Side-chain swaps in a minibinder against UPF0102 protein WM2015_2230

Our target is the UPF0102 protein WM2015_2230, from Pseudomonadota.

Here is the target sequence: MSTLRARLGEAGEREAETYLIGQGLKLVDRNYRCRAGEIDLVMLGRGEDEVEVLVFVEVRLRGAGAQVSALESVDEHKQRRLILAARHFLMEHPDWNEHPCRFDVIALDTASDRLRWVPDAFET

And here is the starting minibinder, 86 residues long: SEEDEEEAAALVRTNQRISDAKAELREVAANPRDRAAMEEDRETIEELYRAQLELRRSPRFRRLMRNPELRRNYFELMRLLRRLLR

Predicted complex (target, then binder):
């Protein structure tokens, strides 16, 4: 049986997925795991000139694994692991190998209606 | 009005999140596991409780709390969190 943190995380990931689908993105994969790390959601979006873009999404939950402020190297470590996991995903799925990619963050509160979608979060 | 519709939607979403959190907390409480997993769950409950104290200071959240159904649901969540931290 999974931990409370994992259970609350799964609920938040489903909400984030529903939100992104409502924004026009399509689901490619959920909860991808490899030796280097994991990716909460892999989505297909559209960038400039209607070019398909593979979007790797990190879902963050305030109140069940809350971030108080982004002053710590923990965010840099997580970012690096997400990038490595994305590389593994692309190696296992050669059909996606030529797609442009980006990393998005969705931040949720456990007990409020707030949702923040930060597209292209790692290089803005 | 658009503002009324947005506030109603926010109320529904918030109420659902509180209900979901309560359900997960009750599930964990009803299904004891090994000591390491229980200790991790306690840390998560402590974090959630502290986050709720901060959330209550939010003017946006306080406006939603005017709704008596949401307020009751939220107080039930807070009661549950306090019980589990004992």
């Amino acid at each position: 049986m999974s931990t409370l943190r994992a259970r609350l995380g799964e609920a938040g990931e489903r909400e984030a997925e529903t939100y992104l689908i409502g924004q026009g993105l399509k689901l490619v994969d959920r909860n991808y795991r490899c030796r280097a790390g994991e990716i909460d959601l892999v989505m297909l979006g559209r960038g400039e000139d209607e070019v398909e873009v593979l979007v790797f999404v990190e879902v963050r939950l305030r109140g069940a694994g809350a971030q108080v402020s982004a002053l710590e190297s923990v965010d840099e470590h997580k970012q690096r692991r997400l990038i490595l996991a994305a590389r593994h995903f692309l190696m296992e799925h050669p059909d996606w190998n030529e797609h442009p990619c980006r990393f998005d963050v969705i931040a949720l509160d456990t007990a409020s209606d707030r949702l923040r979608w930060v597209p292209d979060a790692f290089e803005t | 009005s658009e503002e009324d519709e947005e506030e109603a939607a926010a109320l529904v979403r918030t109420n659902q999140r509180i209900s979901d959190a309560k359900a997960e907390l009750r599930e964990v409480a009803a299904n004891p596991r090994d000591r390491a997993a229980m200790e991790e769950d306690r840390e998560t409950i402590e974090e959630l409780y502290r986050a709720q104290l901060e959330l209550r200071r939010s003017p946006r959240f306080r406006r939603l709390m005017r709704n008596p159904e949401l307020r009751r649901n939220y107080f039930e969540l807070m009661r549950l969190l306090r019980r589990l931290l004992r």

Every structure and every change in binding that I describe is a prediction, not a measurement.

1. We begin with two swaps, E24M and T44D. The binder's Glu24, on helix 1, lies against target Arg7 and Leu8 and forms a salt bridge with the arginine. Its Thr44, on helix 2, touches target Leu4 and Arg5 and hydrogen-bonds to the latter. Placed in the starting design, the pair shifts predicted binding unfavorably. No reliable complex emerges, so we have no new contacts to read. Losing a salt bridge could be costly, as could putting a carboxylate beside a leucine, but we cannot separate the two. The starting design remains our best so far, which I will call the incumbent.

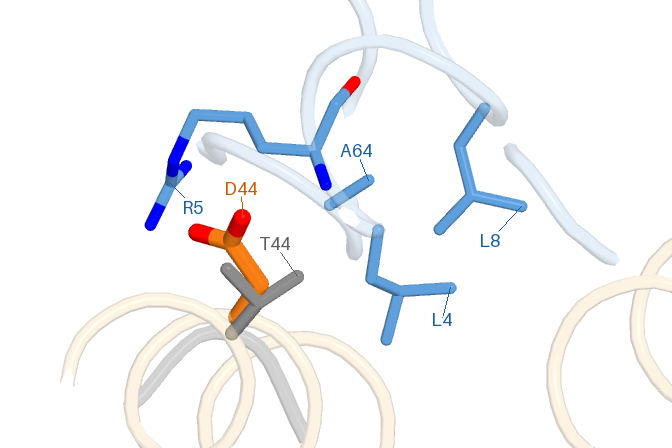
T44D is overlaid on the earlier design's pose, with the old side chain in gray, the new one in orange, and target Leu4, Arg5, Leu8 and Ala64 in blue. These views use one predicted model apiece and draw its polar contacts as dashes; the text goes by what most predictions agree on, which may be fewer bonds.

2. Next come I18Y and E46R. On the binder's first helix, Ile18 rests against target Ala111, while on its second, Glu46 has no lasting contact with the target. Our model suggests that the pair enhances recognition of the target. Neither new side chain holds a steady contact across the interface, so the contacts do not explain the gain, and neither swap can take the credit alone. Both are carried forward.

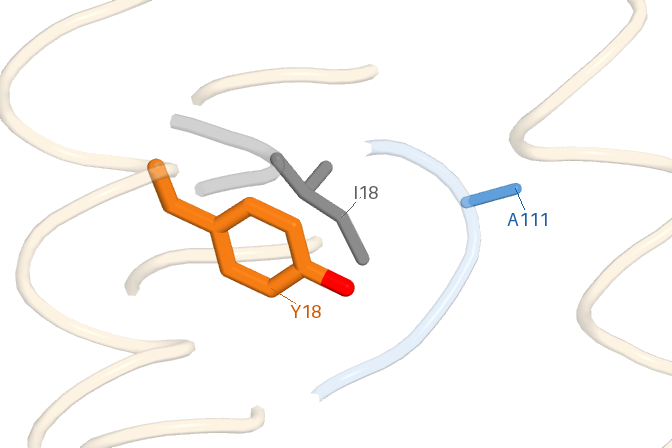
Here is I18Y, with target Ala111.

3. Now consider R17A. The binder's Arg17 reaches from helix 1 to form a salt bridge with target Glu15 and hydrogen bonds to the target backbone at Asp109, Ser112 and Arg114. Relative to the incumbent, predicted binding deteriorates sharply, and the binder can no longer be placed with confidence. A methyl group can make none of those bonds, and this version of the interface apparently depends on them. The incumbent stays.

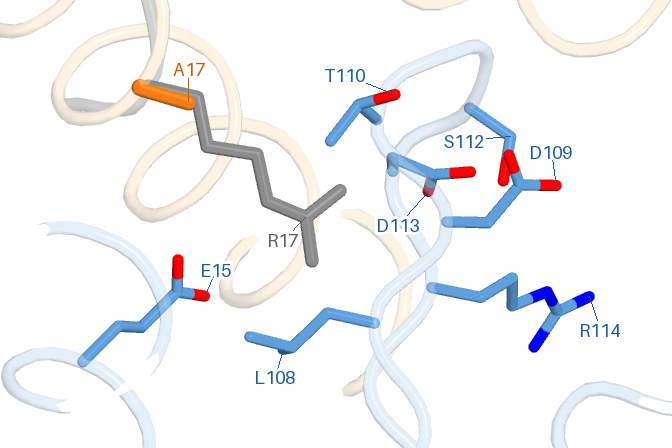
R17A is overlaid on the earlier pose, among target Glu15, Leu108, Asp109, Thr110, Ser112, Asp113 and Arg114.

4. This step combines T14K and Q52F. Binder Thr14, on helix 1, only grazes target Asp113, and binder Gln52, on helix 2, hydrogen-bonds to the backbone of target Thr110. It seems that the pair is more or less inconsequential for predicted binding. The new lysine lies against target Asp113 and hydrogen-bonds to the backbone of Ala111 and Ser112, while the phenylalanine covers target Thr110 and Ala111. Elsewhere in the binder, Arg13 and Arg17 gain contacts, but Arg60 and Leu64 stop packing against target Asp113. The gains and losses may simply cancel, and neither swap is kept.

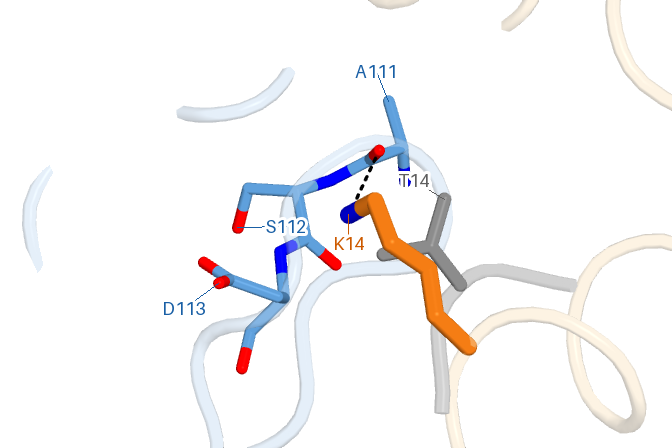
T14K appears with target Ala111, Ser112 and Asp113.

5. E40K reverses a charge on the binder's second helix, where Glu40 leans on target Thr3. After this swap, the binder is expected to lose affinity relative to the incumbent. There is no dependable pose to inspect. One possibility is that lysine is unwelcome near the target's first helix, which already carries positive charge at Arg5 and Arg7. The glutamate stays.

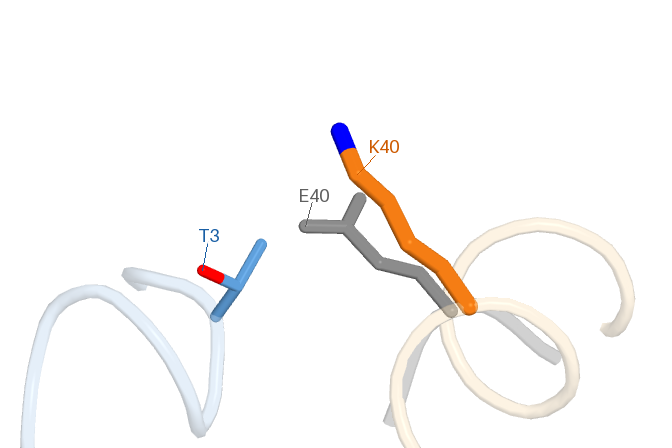
E40K is superimposed on the earlier pose beside target Thr3.

6. Here we take R33E together with E40S. Binder Arg33, in the loop between the first two helices, touches target Met1 and hydrogen-bonds to the backbone of target Ser2, and binder Glu40 still meets target Thr3. In the prediction, the change seems to hurt. The new glutamate keeps the contact with Met1 but lacks the hydrogen bond, and the serine finds no steady partner. A looser hold on the target's N-terminus is a plausible reason, though either swap could be responsible. Both are dropped.

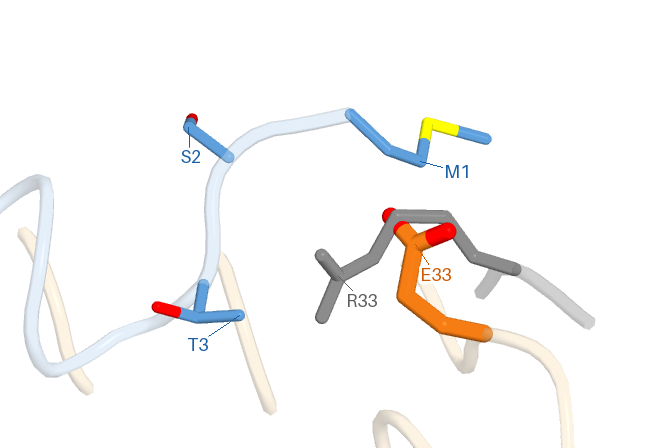
R33E is shown with target Met1, Ser2 and Thr3.

7. Now we make E24I on its own. Recall that binder Glu24 lies against target Arg7 and Leu8 and pairs with the arginine's charge. Placed in the incumbent, this swap shifts predicted binding favorably. Isoleucine keeps both packing contacts, and the salt bridge to Arg7 passes to binder Glu27, one helical turn along, although binder Arg33 loses its hydrogen bond to target Ser2. I read this as a useful division of labor, with a nonpolar side chain covering the leucine and the arginine's hydrocarbon stem while a neighbor handles the charge. E24I joins the incumbent.

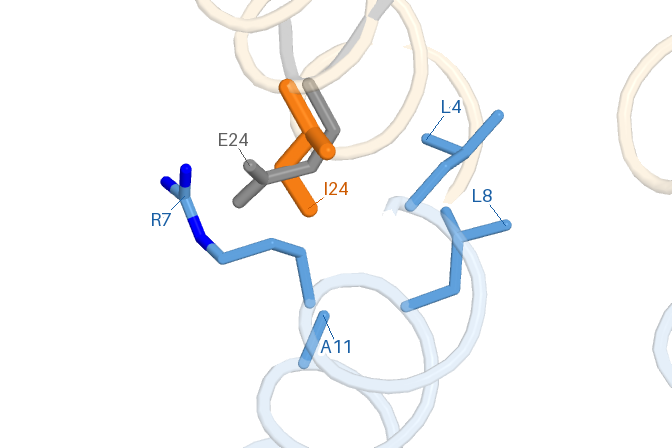
Here is E24I, with target Leu4, Arg7, Leu8 and Ala11.

8. We return to R17A. In the present incumbent, binder Arg17 has its salt bridge to target Glu15, hydrogen-bonds to the backbone of target Asp109 and Ser112, and touches target Asp113. Our model suggests that the swap greatly enhances recognition of the target. The alanine merely brushes target Glu15 and Arg114, but the whole binder shifts. Its Arg13 now forms the salt bridge with Glu15 and lies against target Tyr19, while helix 2 gives up contacts with target Thr3, Arg5 and Ala111. Notice that only E24I separates this variant from the one that fares so badly in step 3. Perhaps the isoleucine secures one end of the interface, so that removing the long arginine lets the other end settle differently. R17A is carried forward.

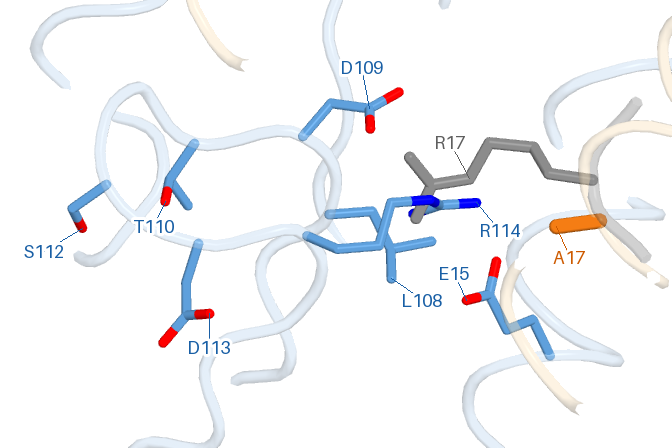
R17A is shown among target Glu15, Leu108, Asp109, Thr110, Ser112, Asp113 and Arg114.

9. The next swap is R13E, on helix 1. Binder Arg13 at this point lies against target Glu15, Tyr19 and Leu115, with a salt bridge to the glutamate. Relative to the incumbent, computed binding deteriorates severely. The new side chain only skims target Arg114, the binder moves again, and among other rearrangements its Gln52 loses a hydrogen bond to target Asp109. The likely cause is that an attraction to target Glu15 has become a repulsion, with the arginine's packing lost as well. We keep the arginine.

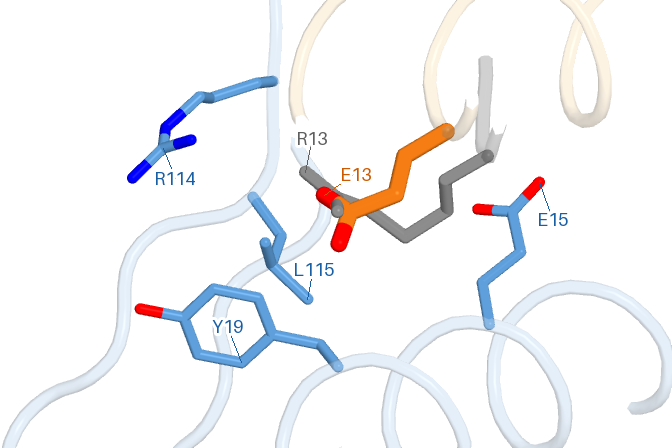
R13E appears with target Glu15, Tyr19, Arg114 and Leu115.

10. This step pairs E27D with A51S. Binder Glu27, on helix 1, forms the salt bridge to target Arg7, and binder Ala51, on helix 2, sits against target Arg62. It seems that these swaps matter little for modelled binding. Aspartate still pairs with Arg7, while serine makes only glancing contact with target Arg62, Gly63 and Asp109. The salt bridge to target Arg5 moves from binder Glu40 to Glu47, and binder Glu54 loses its bridge to Arg62. The shorter acid appears to be adequate, but neither swap is adopted.

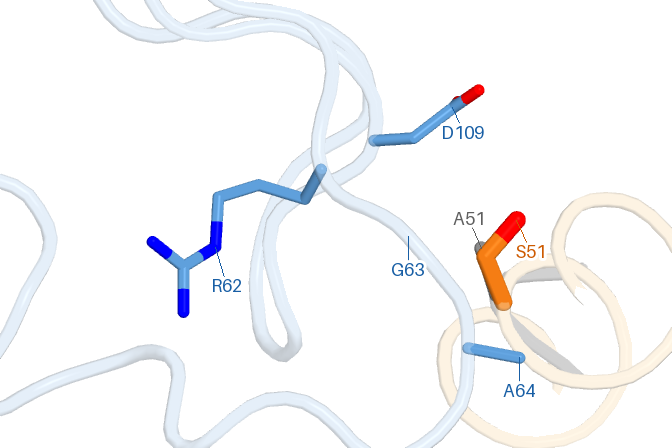
Here is A51S, with target Arg62, Gly63, Ala64 and Asp109.

11. Now we introduce two alanines, I24A and E40A. Binder Ile24 covers target Arg7 and Leu8, and binder Glu40, in the current pose, lies along target Arg5 and forms a salt bridge with it. After these swaps, the binder shows a large loss in predicted affinity, and its placement becomes uncertain. Both side chains meet the target's first helix, so removing nonpolar packing and a charge pair together may release that end. We cannot say how the loss divides between them. The incumbent stands.

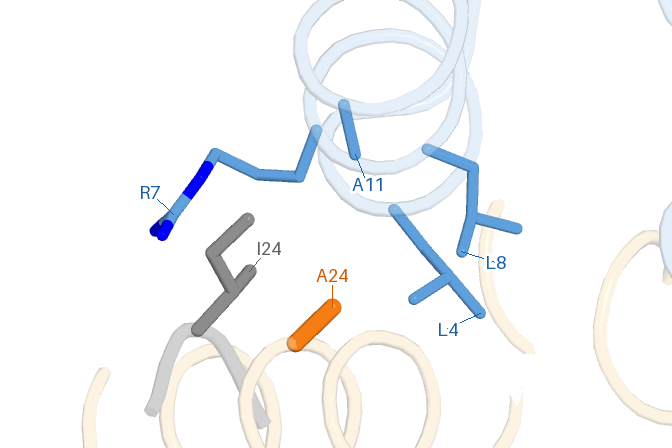
I24A is overlaid on the earlier pose, with target Leu4, Arg7, Leu8 and Ala11.

12. I24L moves the branch point of the binder side chain that rests on target Arg7 and Leu8. The change seems to do next to nothing to predicted binding. Leucine keeps both contacts and also reaches target Leu4, and binder Glu40 touches target Thr3 again. Either branched nonpolar residue appears to serve here, and additional contacts need not mean a better design. Isoleucine stays.

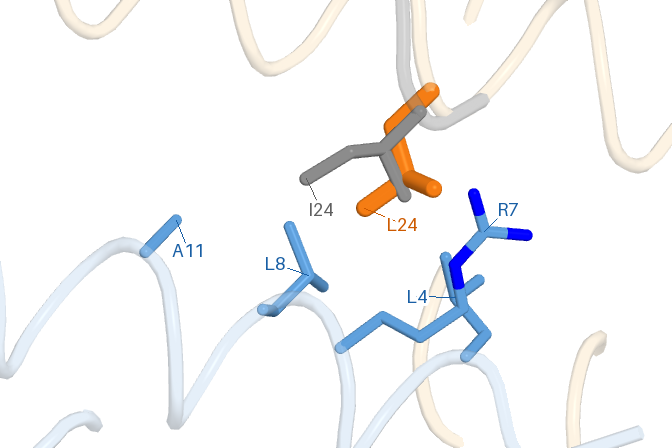
I24L is shown with target Leu4, Arg7, Leu8 and Ala11.

13. With V28G we remove a side chain near the end of the binder's first helix, where valine touches target Leu4. Placed in the incumbent, the swap leaves predicted binding about where it was. Glycine makes only a faint contact with target Arg7, and binder Glu47 replaces Glu40 as the partner of target Arg5. The valine may be dispensable because binder Leu25, Asp41, Thr44 and Ile45 also surround that target leucine. The swap is not kept.

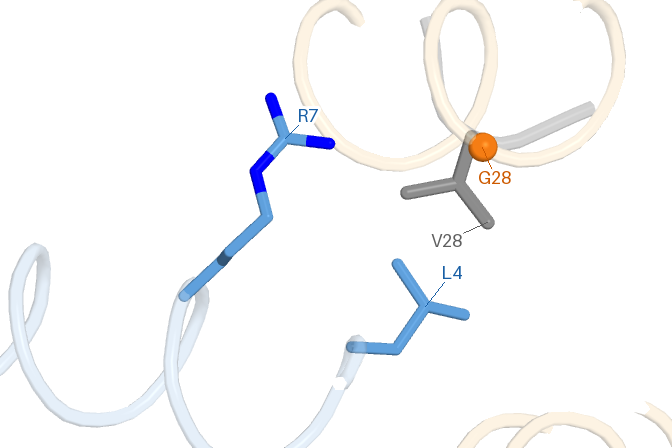
V28G appears beside target Leu4 and Arg7.

14. Next are I45W and L55H, both on helix 2. Binder Ile45 sits against target Leu4, and binder Leu55 against target Asp113 and Arg114. Our model suggests that the pair strongly hinders recognition of the target, and it offers no trustworthy pose. Tryptophan may be too bulky for the space around Leu4, or the more polar histidine may be a poor substitute for leucine's packing. With both changed at once, these remain guesses, and both swaps are discarded.

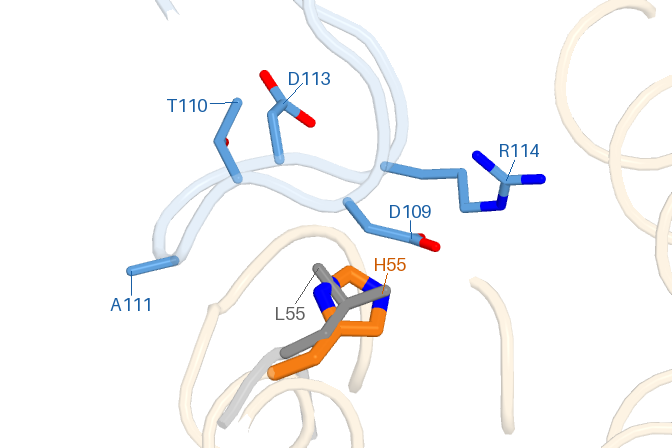
L55H is superimposed on the earlier pose, with target Asp109, Thr110, Ala111, Asp113 and Arg114.

15. R60V takes us to the binder's third helix, where Arg60 lies against target Asp113 and forms a salt bridge with it. Relative to the incumbent, predicted binding deteriorates steeply. Valine holds no steady contact with the target, and the effects spread: binder Arg13 loses its salt bridge to target Glu15, and binder Ala51 comes away from target Arg62. This suggests that the long, positive side chain helps position the binder as a whole. The arginine stays.

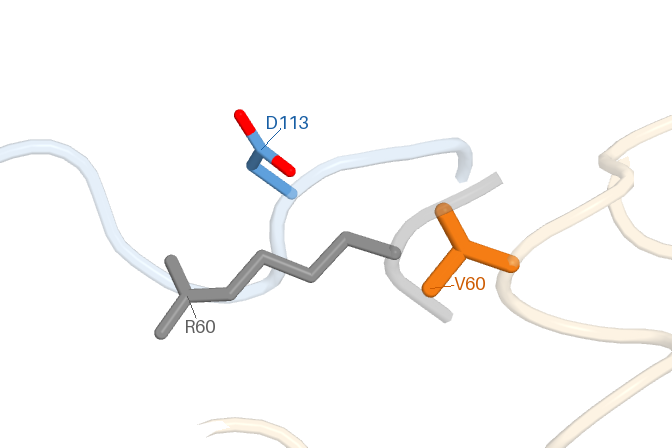
Here is R60V, with target Asp113.

16. Now take R50I, on helix 2. Binder Arg50 sits close to target Arg62, one positive charge beside another. It seems that the swap is essentially inconsequential for predicted binding. Isoleucine removes the like-charge pairing but makes no lasting contact of its own. Perhaps two flexible arginines can keep far enough apart that their proximity costs little. The incumbent is unchanged.

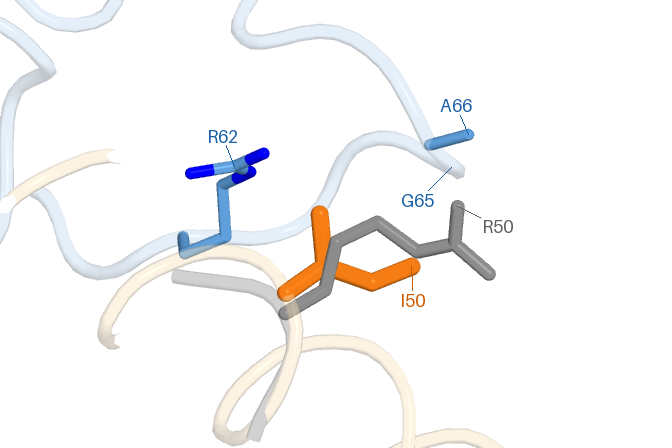
R50I is shown with target Arg62, Gly65 and Ala66.

The best design overall is the one from step 8. It carries R17A, I18Y, E24I and E46R, and it is predicted to bind far better than the starting design, with a confidently modelled interface.

Here is its sequence: SEEDEEEAAALVRTNQAYSDAKAILREVAANPRDRAAMEEDRETIRELYRAQLELRRSPRFRRLMRNPELRRNYFELMRLLRRLLR

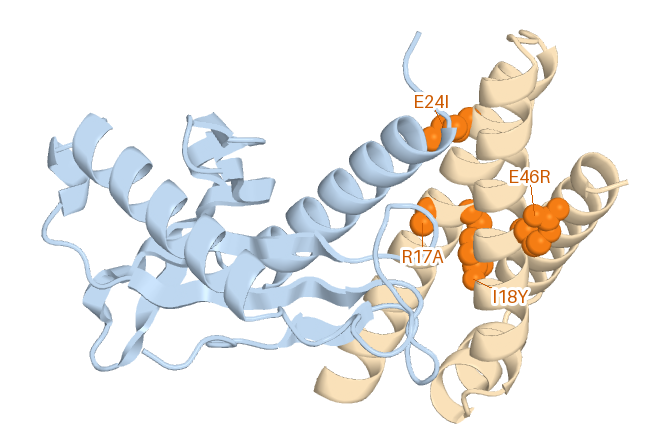
The whole final complex has the target in pale blue, the binder in pale orange, and the side chains that differ from the start as orange spheres.

So what does this target want from a binder? At the start of the target's first helix, the predictions favor nonpolar packing bordered by acids. Binder Leu25, Thr44 and Ile45 gather around target Leu4, with binder Asp41 hydrogen-bonding to its backbone. Isoleucine or leucine at binder position 24 covers target Arg7 and Leu8, and acids at binder positions 27 and 40 pair with target Arg7 and Arg5.

At the other end, the predictions favor two binder arginines: Arg13 for target Glu15 and Tyr19, and Arg60 for target Asp113, which binder Leu55 also touches. They favor alanine at binder position 17 with Ile24 present, and strongly disfavor it with Glu24. Binder Glu47 and Glu54 pair with target Arg62, while binder positions 28 and 50 tolerate the replacements we have seen.

The predictions argue against an acid at binder position 13, lysine at 40 and valine at 60. They also disfavor alanine at both 24 and 40, tryptophan at 45 with histidine at 55, methionine at 24 with aspartate at 44, and glutamate at 33 with serine at 40, though each of those warnings applies to the pair.